# Mutating a minibinder against an HsdR N-terminal domain protein

The target was a type I restriction enzyme HsdR N-terminal domain-containing protein from Bacteroidales.

Target sequence: MELALPKCHLNVKRESNGLYVLDGCRRKWVKLTPEEYVRQTMMEHVIMSTGINRALVANEQVVEINGMKKRCDSVVYNSHLQPIVIFEFKAPTVPLTQKVMDQIFAYNRELPVPILVASNGLQHICISRREDGISLFPFSELPERVKAEHEK

Starting binder sequence: MKKRKYIVRFEFEADDEFVEEIKKKLEELKEDRDFEYSIKKDDDGNRYYIELISDDRDTAEDVANKVLFAFVLSGVDATMKQKVEEEEEQ

A model of the two together, with the target as the first chain:
């Protein structure tokens, strides 16, 4: 399946029960579902285009903010271990609906991160956050914005 | 006693057809929500401003969320800003 993302090299192997992909951030093989394909392709694009250390990228982890635990699909941190980007992923066959925007608004209220991204690999919603508001920005600007937040 | 106004402002560039679509959406939302809005166009002719005003924070945020999603669906980039104003009750 061709995504609306730059092509990248993913380490894929076949097992008796399906395909697996090597997640360099989690350092393990995970089942290659359609959503996992989106996650791995997007995160590889972000890492390769920004040069951010994989140790500062967390996939499928619980993050604690304001005393509440929240599971996030992917998080990127700066060198001071502050979250700077939160990603939400869906399989390419799942349209991004109002419900995804509801999740983004909840993240904006609960998790003070400068960048929020929702993607199904074909459509991307990219939001930058400021104290007094948010801006939608095109996906092509994501690497430079992430790099700028990382270097703060 | 002071009361609060919750204001959400969108800034964006779009053609008049998109703005009419947003206006239709806002009128639909007013059928069961208590808020006011205004739309202004810059003198340059290519930038619009929409302000939403409500006495209720949840209403302002709900309408803003739905309007922002309409921008997403249409591929129109927008800046959304929020503020709270207080005024003296007459």

All structures and changes in binding described here were predicted by computation, not measured.

Mutant 1. Consider mutating binder asparagine 65 to lysine and methionine 80 to tryptophan, which was predicted to weaken binding relative to the starting baseline. Asn65, on the second helix, had hydrogen-bonded to target Gln98 and Asp102, while Met80, on the fourth strand, lay against target Phe105 and Ile134. The mutant could not be placed reliably, perhaps because the larger side chains did not fit.

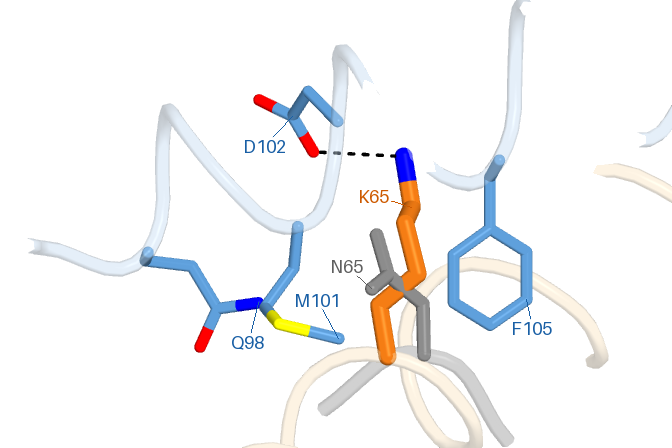
Asparagine 65 to lysine near target Gln98, Met101, Asp102 and Phe105, with the old side chain gray, the new one orange and target residues blue. Dashes in these pictures mark polar contacts in a single prediction; the text goes by what most predictions agree on, which may be fewer bonds.

Mutant 2. The predicted effect of leucine 68 to arginine, valine 76 to methionine, aspartate 77 to glycine and methionine 80 to phenylalanine was a large reduction in binding. No dependable complex emerged. Helical Leu68 had nestled among target Met101, Phe105, Ile134 and Leu136, a greasy patch probably ill suited to a charge, though the other mutations may have contributed.

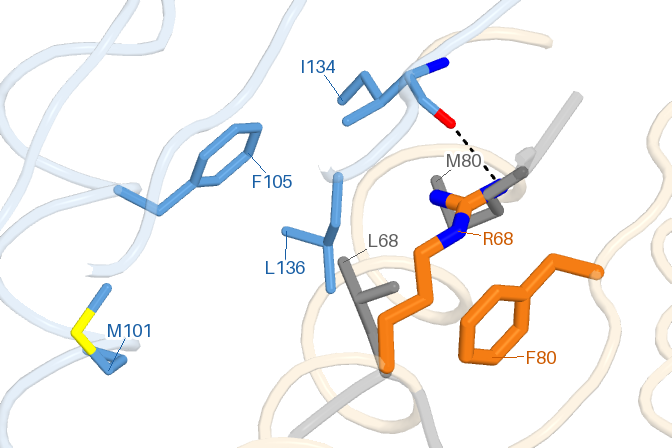
Leucine 68 to arginine and methionine 80 to phenylalanine near target Met101, Phe105, Ile134 and Leu136.

Mutant 3. A variant with leucine 68 to proline, phenylalanine 69 to tyrosine, aspartate 77 to glycine and threonine 79 to serine was predicted to bind far worse than the baseline. Its position on the target was uncertain. Proline lacks the amide hydrogen that a helix needs, so it may have distorted the segment facing target Met101 and Phe105.

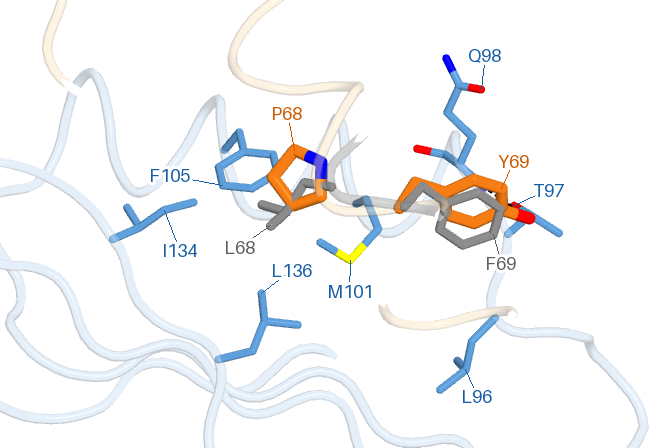
Leucine 68 to proline and phenylalanine 69 to tyrosine near target Gln98, Met101, Phe105 and Leu136.

Mutant 4. Consider lysine 66 to isoleucine with methionine 80 to lysine, which was expected to weaken binding greatly. The arrangement of the complex was again unresolved. Lys66 had only grazed target Gln98, so the likelier cause was a charge where Met80 had met the nonpolar target residues Phe105 and Ile134.

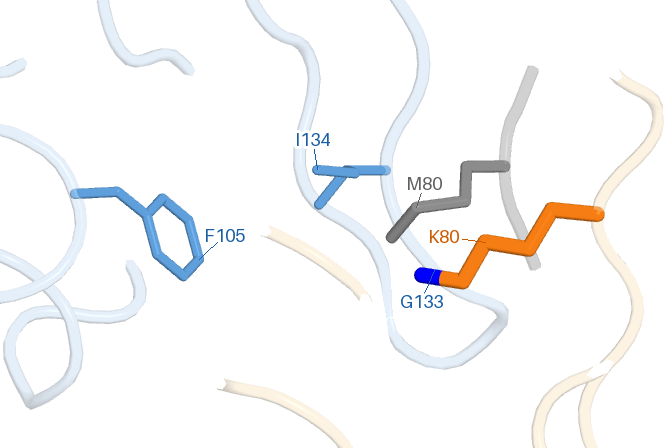
Methionine 80 to lysine near target Phe105, Gly133 and Ile134.

Mutant 5. The computed effect of asparagine 65 to aspartate and aspartate 77 to leucine was an improvement in binding. In the loop before the fourth strand, Asp77 had touched only target Leu136, whereas leucine also reached Phe137 and Pro138, plausibly a better match for that nonpolar surface. Binder Asp65 formed a salt bridge with target Arg109 but sat close to the like charge of Asp102. Both mutations entered the baseline.

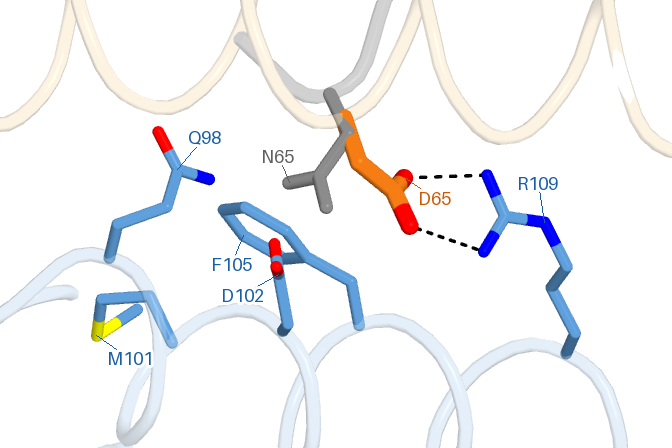
Asparagine 65 to aspartate near target Gln98, Asp102, Phe105 and Arg109.

Mutant 6. The variant carrying phenylalanine 69 to serine and lysine 81 to histidine was predicted to bind worse. The helical Phe69 ring had covered target Thr97, Gln98 and Met101; serine hydrogen-bonded to Gln98 but lost Thr97. On the strand, His81 gained a hydrogen bond to target Asp132. The new polar contacts apparently did not repay the lost packing.

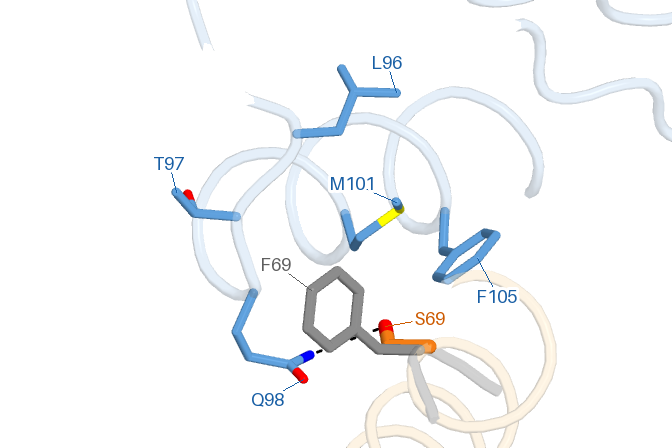
Phenylalanine 69 to serine near target Thr97, Gln98 and Met101.

Mutant 7. Consider aspartate 65 to glutamate with leucine 77 to glutamate, which sharply lowered predicted binding. No trustworthy placement was found. A longer acid near target Asp102 may have been repelled, and the loop had given up leucine's nonpolar contact with target Leu136, Phe137 and Pro138.

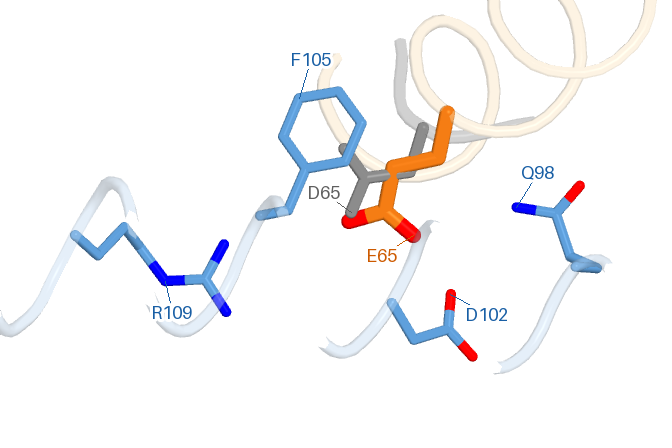
Aspartate 65 to glutamate near target Gln98, Asp102, Phe105 and Arg109.

Mutant 8. The effect of aspartate 65 back to asparagine, with lysine 81 to arginine, was a predicted gain in binding. Asn65 gave up the salt bridge to target Arg109 but restored hydrogen bonding with Gln98 and Asp102, removing the like-charge pairing. Arg81 made a salt bridge to target Asp132, which lysine had merely rested against. Binder Leu68 and Met80 also regained target Met101 and Phe105, respectively. Either mutation could have helped, and this mutant became the baseline.

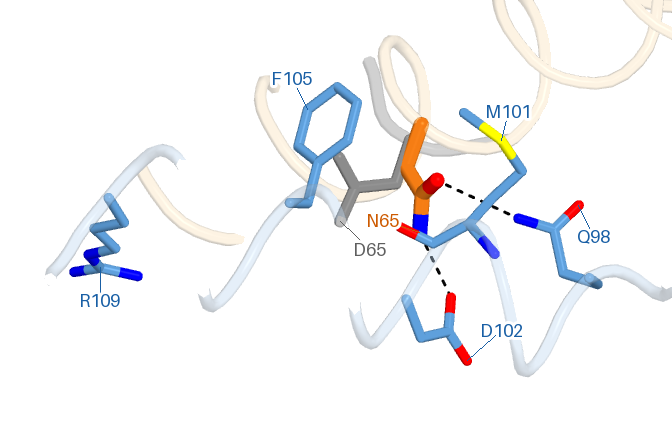
Aspartate 65 to asparagine near target Gln98, Met101, Asp102 and Arg109.

Mutant 9. The variant with alanine 64 to glycine and methionine 80 to leucine was judged to have weaker predicted binding. Leu80 kept the backbone hydrogen bond and packing with target Ile134 but no longer reached Phe105. Gly64 lost alanine's faint contact with that same ring and may also have loosened the helix.

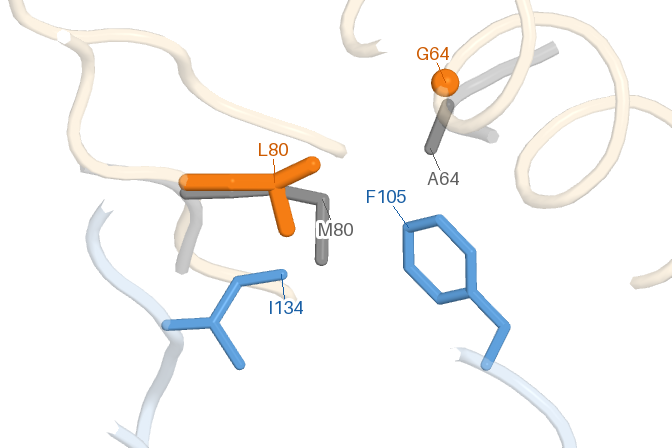
Methionine 80 to leucine and alanine 64 to glycine near target Phe105 and Ile134.

Mutant 10. Consider alanine 64 to glycine with leucine 68 to valine, which was expected to worsen binding. The shorter Val68 lost target Met101, and binder Asn65 lost its hydrogen bonds to target Gln98 and Asp102. An underfilled patch or a more flexible helix could have been responsible.

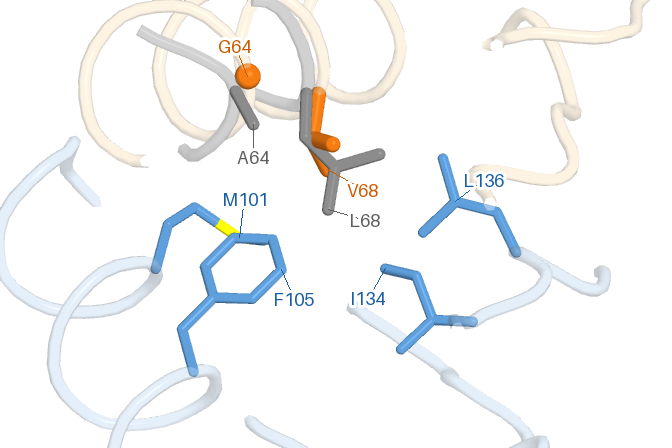
Leucine 68 to valine and alanine 64 to glycine near target Met101, Phe105, Ile134 and Leu136.

Mutant 11. The predicted effect of lysine 23 to arginine, leucine 77 to glutamine, threonine 79 to serine and glutamate 86 to aspartate was a reduction in binding. Gln77 hydrogen-bonded to the backbone of target Phe137 but lost Leu136, and Ser79 lacked threonine's hydrogen bond to target Ser135. Binder positions 23 and 86 made no lasting contact, so the cost probably arose around the loop and the adjoining stretch of strand.

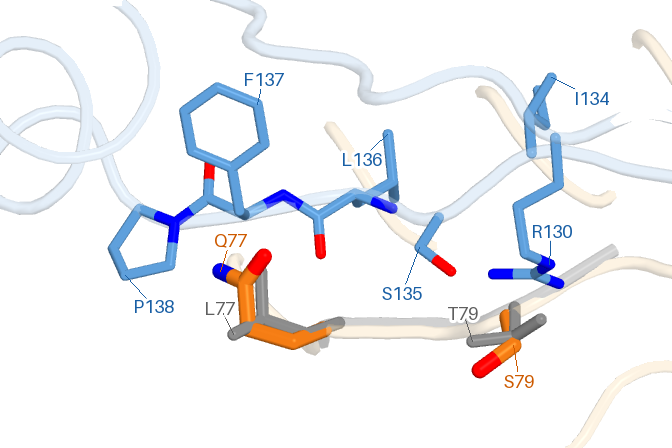
Leucine 77 to glutamine and threonine 79 to serine near target Ser135, Leu136, Phe137 and Pro138.

Mutant 12. A variant combining glutamate 21 to arginine, arginine 33 to tyrosine, lysine 66 to arginine and leucine 68 to phenylalanine was predicted to bind better. Phe68 kept leucine's partners and extended to target Ile127, suggesting that it filled the hydrophobic patch more fully. Binder positions 21 and 33 stayed off the interface, and Arg66 only brushed target Gln98. No mutation was tested alone, and all four joined the baseline.

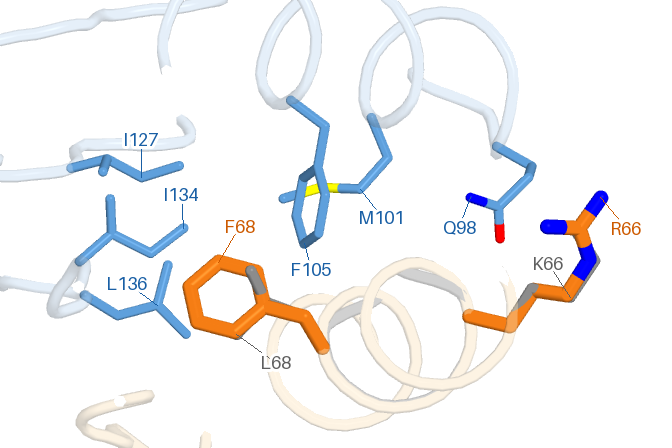
Leucine 68 to phenylalanine and lysine 66 to arginine near target Gln98, Met101, Phe105 and Ile127.

Mutant 13. Consider lysine 40 to arginine with threonine 79 to serine, which left predicted binding about the same. Binder position 40 lay away from the target, and this time Ser79 preserved the hydrogen bond to target Ser135, so threonine's methyl group seemed dispensable here. The baseline was kept.

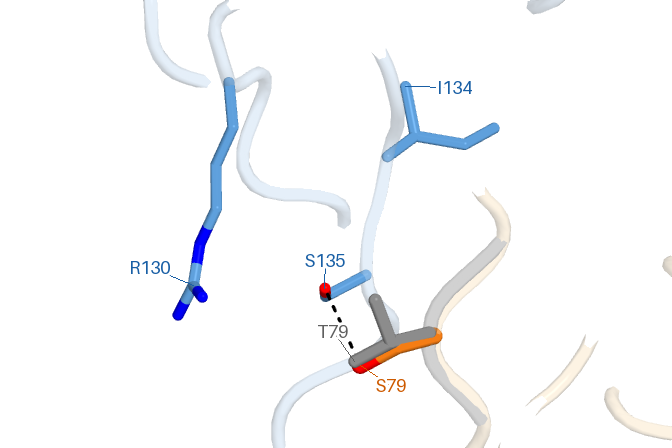
Threonine 79 to serine near target Arg130, Ile134 and Ser135.

Mutant 14. The computed effect of asparagine 65 to isoleucine and leucine 77 to tryptophan was a steep fall in binding, and the binder could not be positioned with confidence. Isoleucine's side chain could not supply the hydrogen bonds to target Gln98 and Asp102, while tryptophan may have been too bulky beside target Phe137 and Pro138.

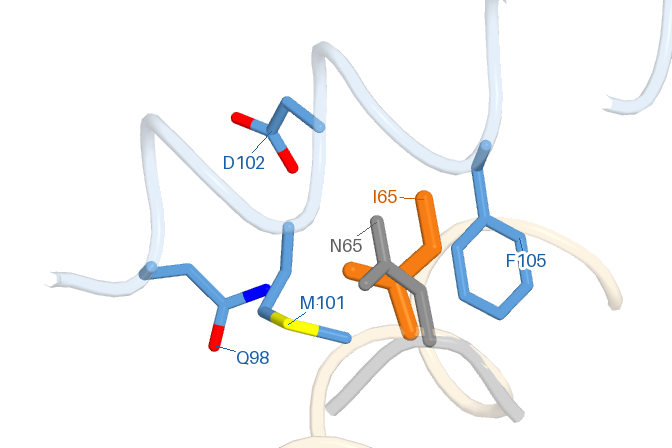
Asparagine 65 to isoleucine near target Gln98, Met101, Asp102 and Phe105.

Mutant 15. The variant with valine 72 to alanine and glutamine 82 to methionine was predicted to bind about as well as the baseline, which was retained. Helical Ala72 still met target Ile125 and Leu136 but lost Met101, and Met82 dropped the strand's backbone hydrogen bond to target Asp132. The contacts did not explain why these losses cost so little.

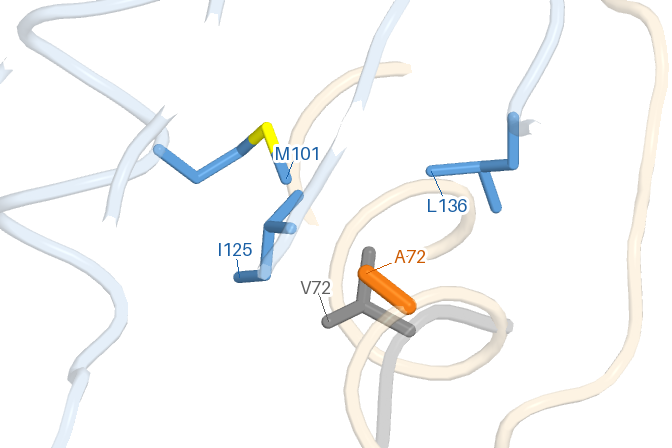
Valine 72 to alanine near target Met101, Ile125 and Leu136.

Mutant 16. Consider phenylalanine 69 to leucine with threonine 79 to serine, which reduced predicted binding. Leu69 retained target Thr97, Gln98 and Met101 but fell short of Leu96. Since Ser79 kept its hydrogen bond and had been tolerated in mutant 13, the missing ring was the probable cause.

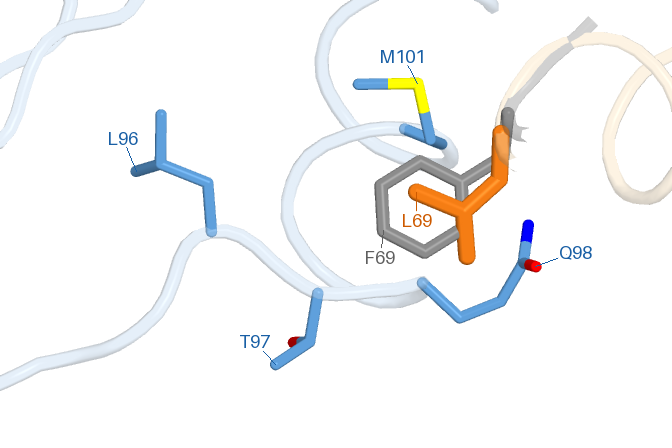
Phenylalanine 69 to leucine near target Leu96, Thr97, Gln98 and Met101.

Mutant 17. The predicted effect of phenylalanine 69 to tyrosine and glutamine 82 to glutamate was roughly neutral. Tyr69 kept a ring against target Thr97, Gln98 and Met101, trading packing on Leu96 for a hydrogen bond to its backbone. Glu82 preserved the backbone hydrogen bond to target Asp132. The baseline stood.

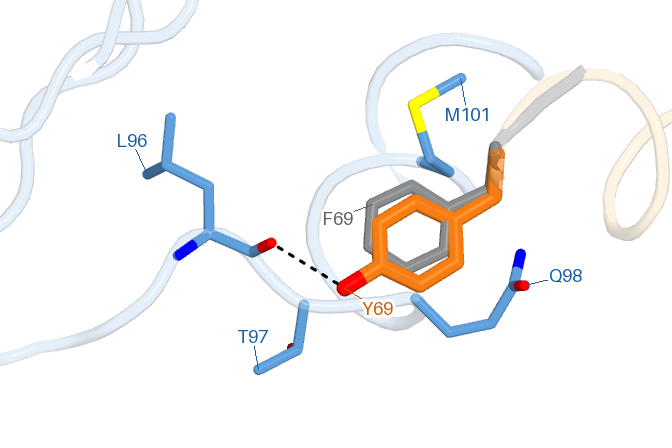
Phenylalanine 69 to tyrosine near target Leu96, Thr97, Gln98 and Met101.

Mutant 12 was the best design overall, with a confidently modelled interface and far better predicted binding than the start. It carried Arg21, Tyr33, Arg66, Phe68, Leu77 and Arg81.

Final binder sequence: MKKRKYIVRFEFEADDEFVERIKKKLEELKEDYDFEYSIKKDDDGNRYYIELISDDRDTAEDVANRVFFAFVLSGVLATMRQKVEEEEEQ

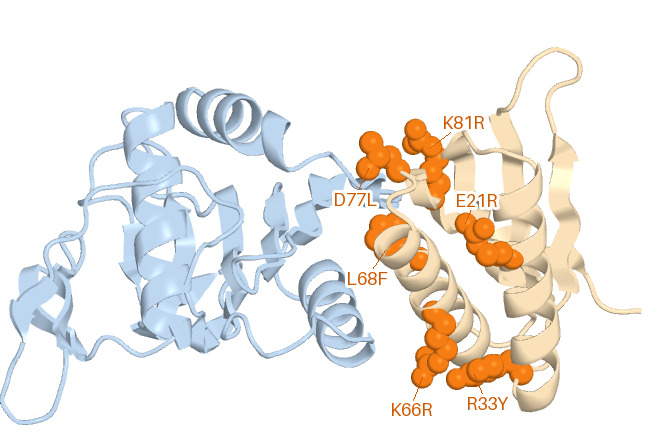
The final complex, with the target pale blue, the binder pale orange and side chains that differ from the start as orange spheres.

The predictions favored a binder that covered the target's hydrophobic surface with its second helix and paired its fourth strand with the backbone of target Asp132, Ile134 and Leu136. The preferred nonpolar residues were phenylalanine at binder position 68, reaching target Ile127; an aromatic ring at 69, over target Gln98 and Met101; leucine at 77, against target Leu136 through Pro138; and methionine at 80, spanning target Phe105 and Ile134. Around these, binder Asn65 hydrogen-bonded to target Gln98 and Asp102, a hydroxyl at 79 met target Ser135, and binder Glu61 and Arg81 paired with target Arg109 and Asp132, respectively. Binder positions 72 and 82 appeared more forgiving.

Although the mutations were always tested in combination, the predictions argued against charged or smaller residues at binder positions 68 and 80, aromatics at 80, loss of the ring at 69, polar or very bulky residues at 77, larger side chains at 65, and glycine or proline within the binding helix.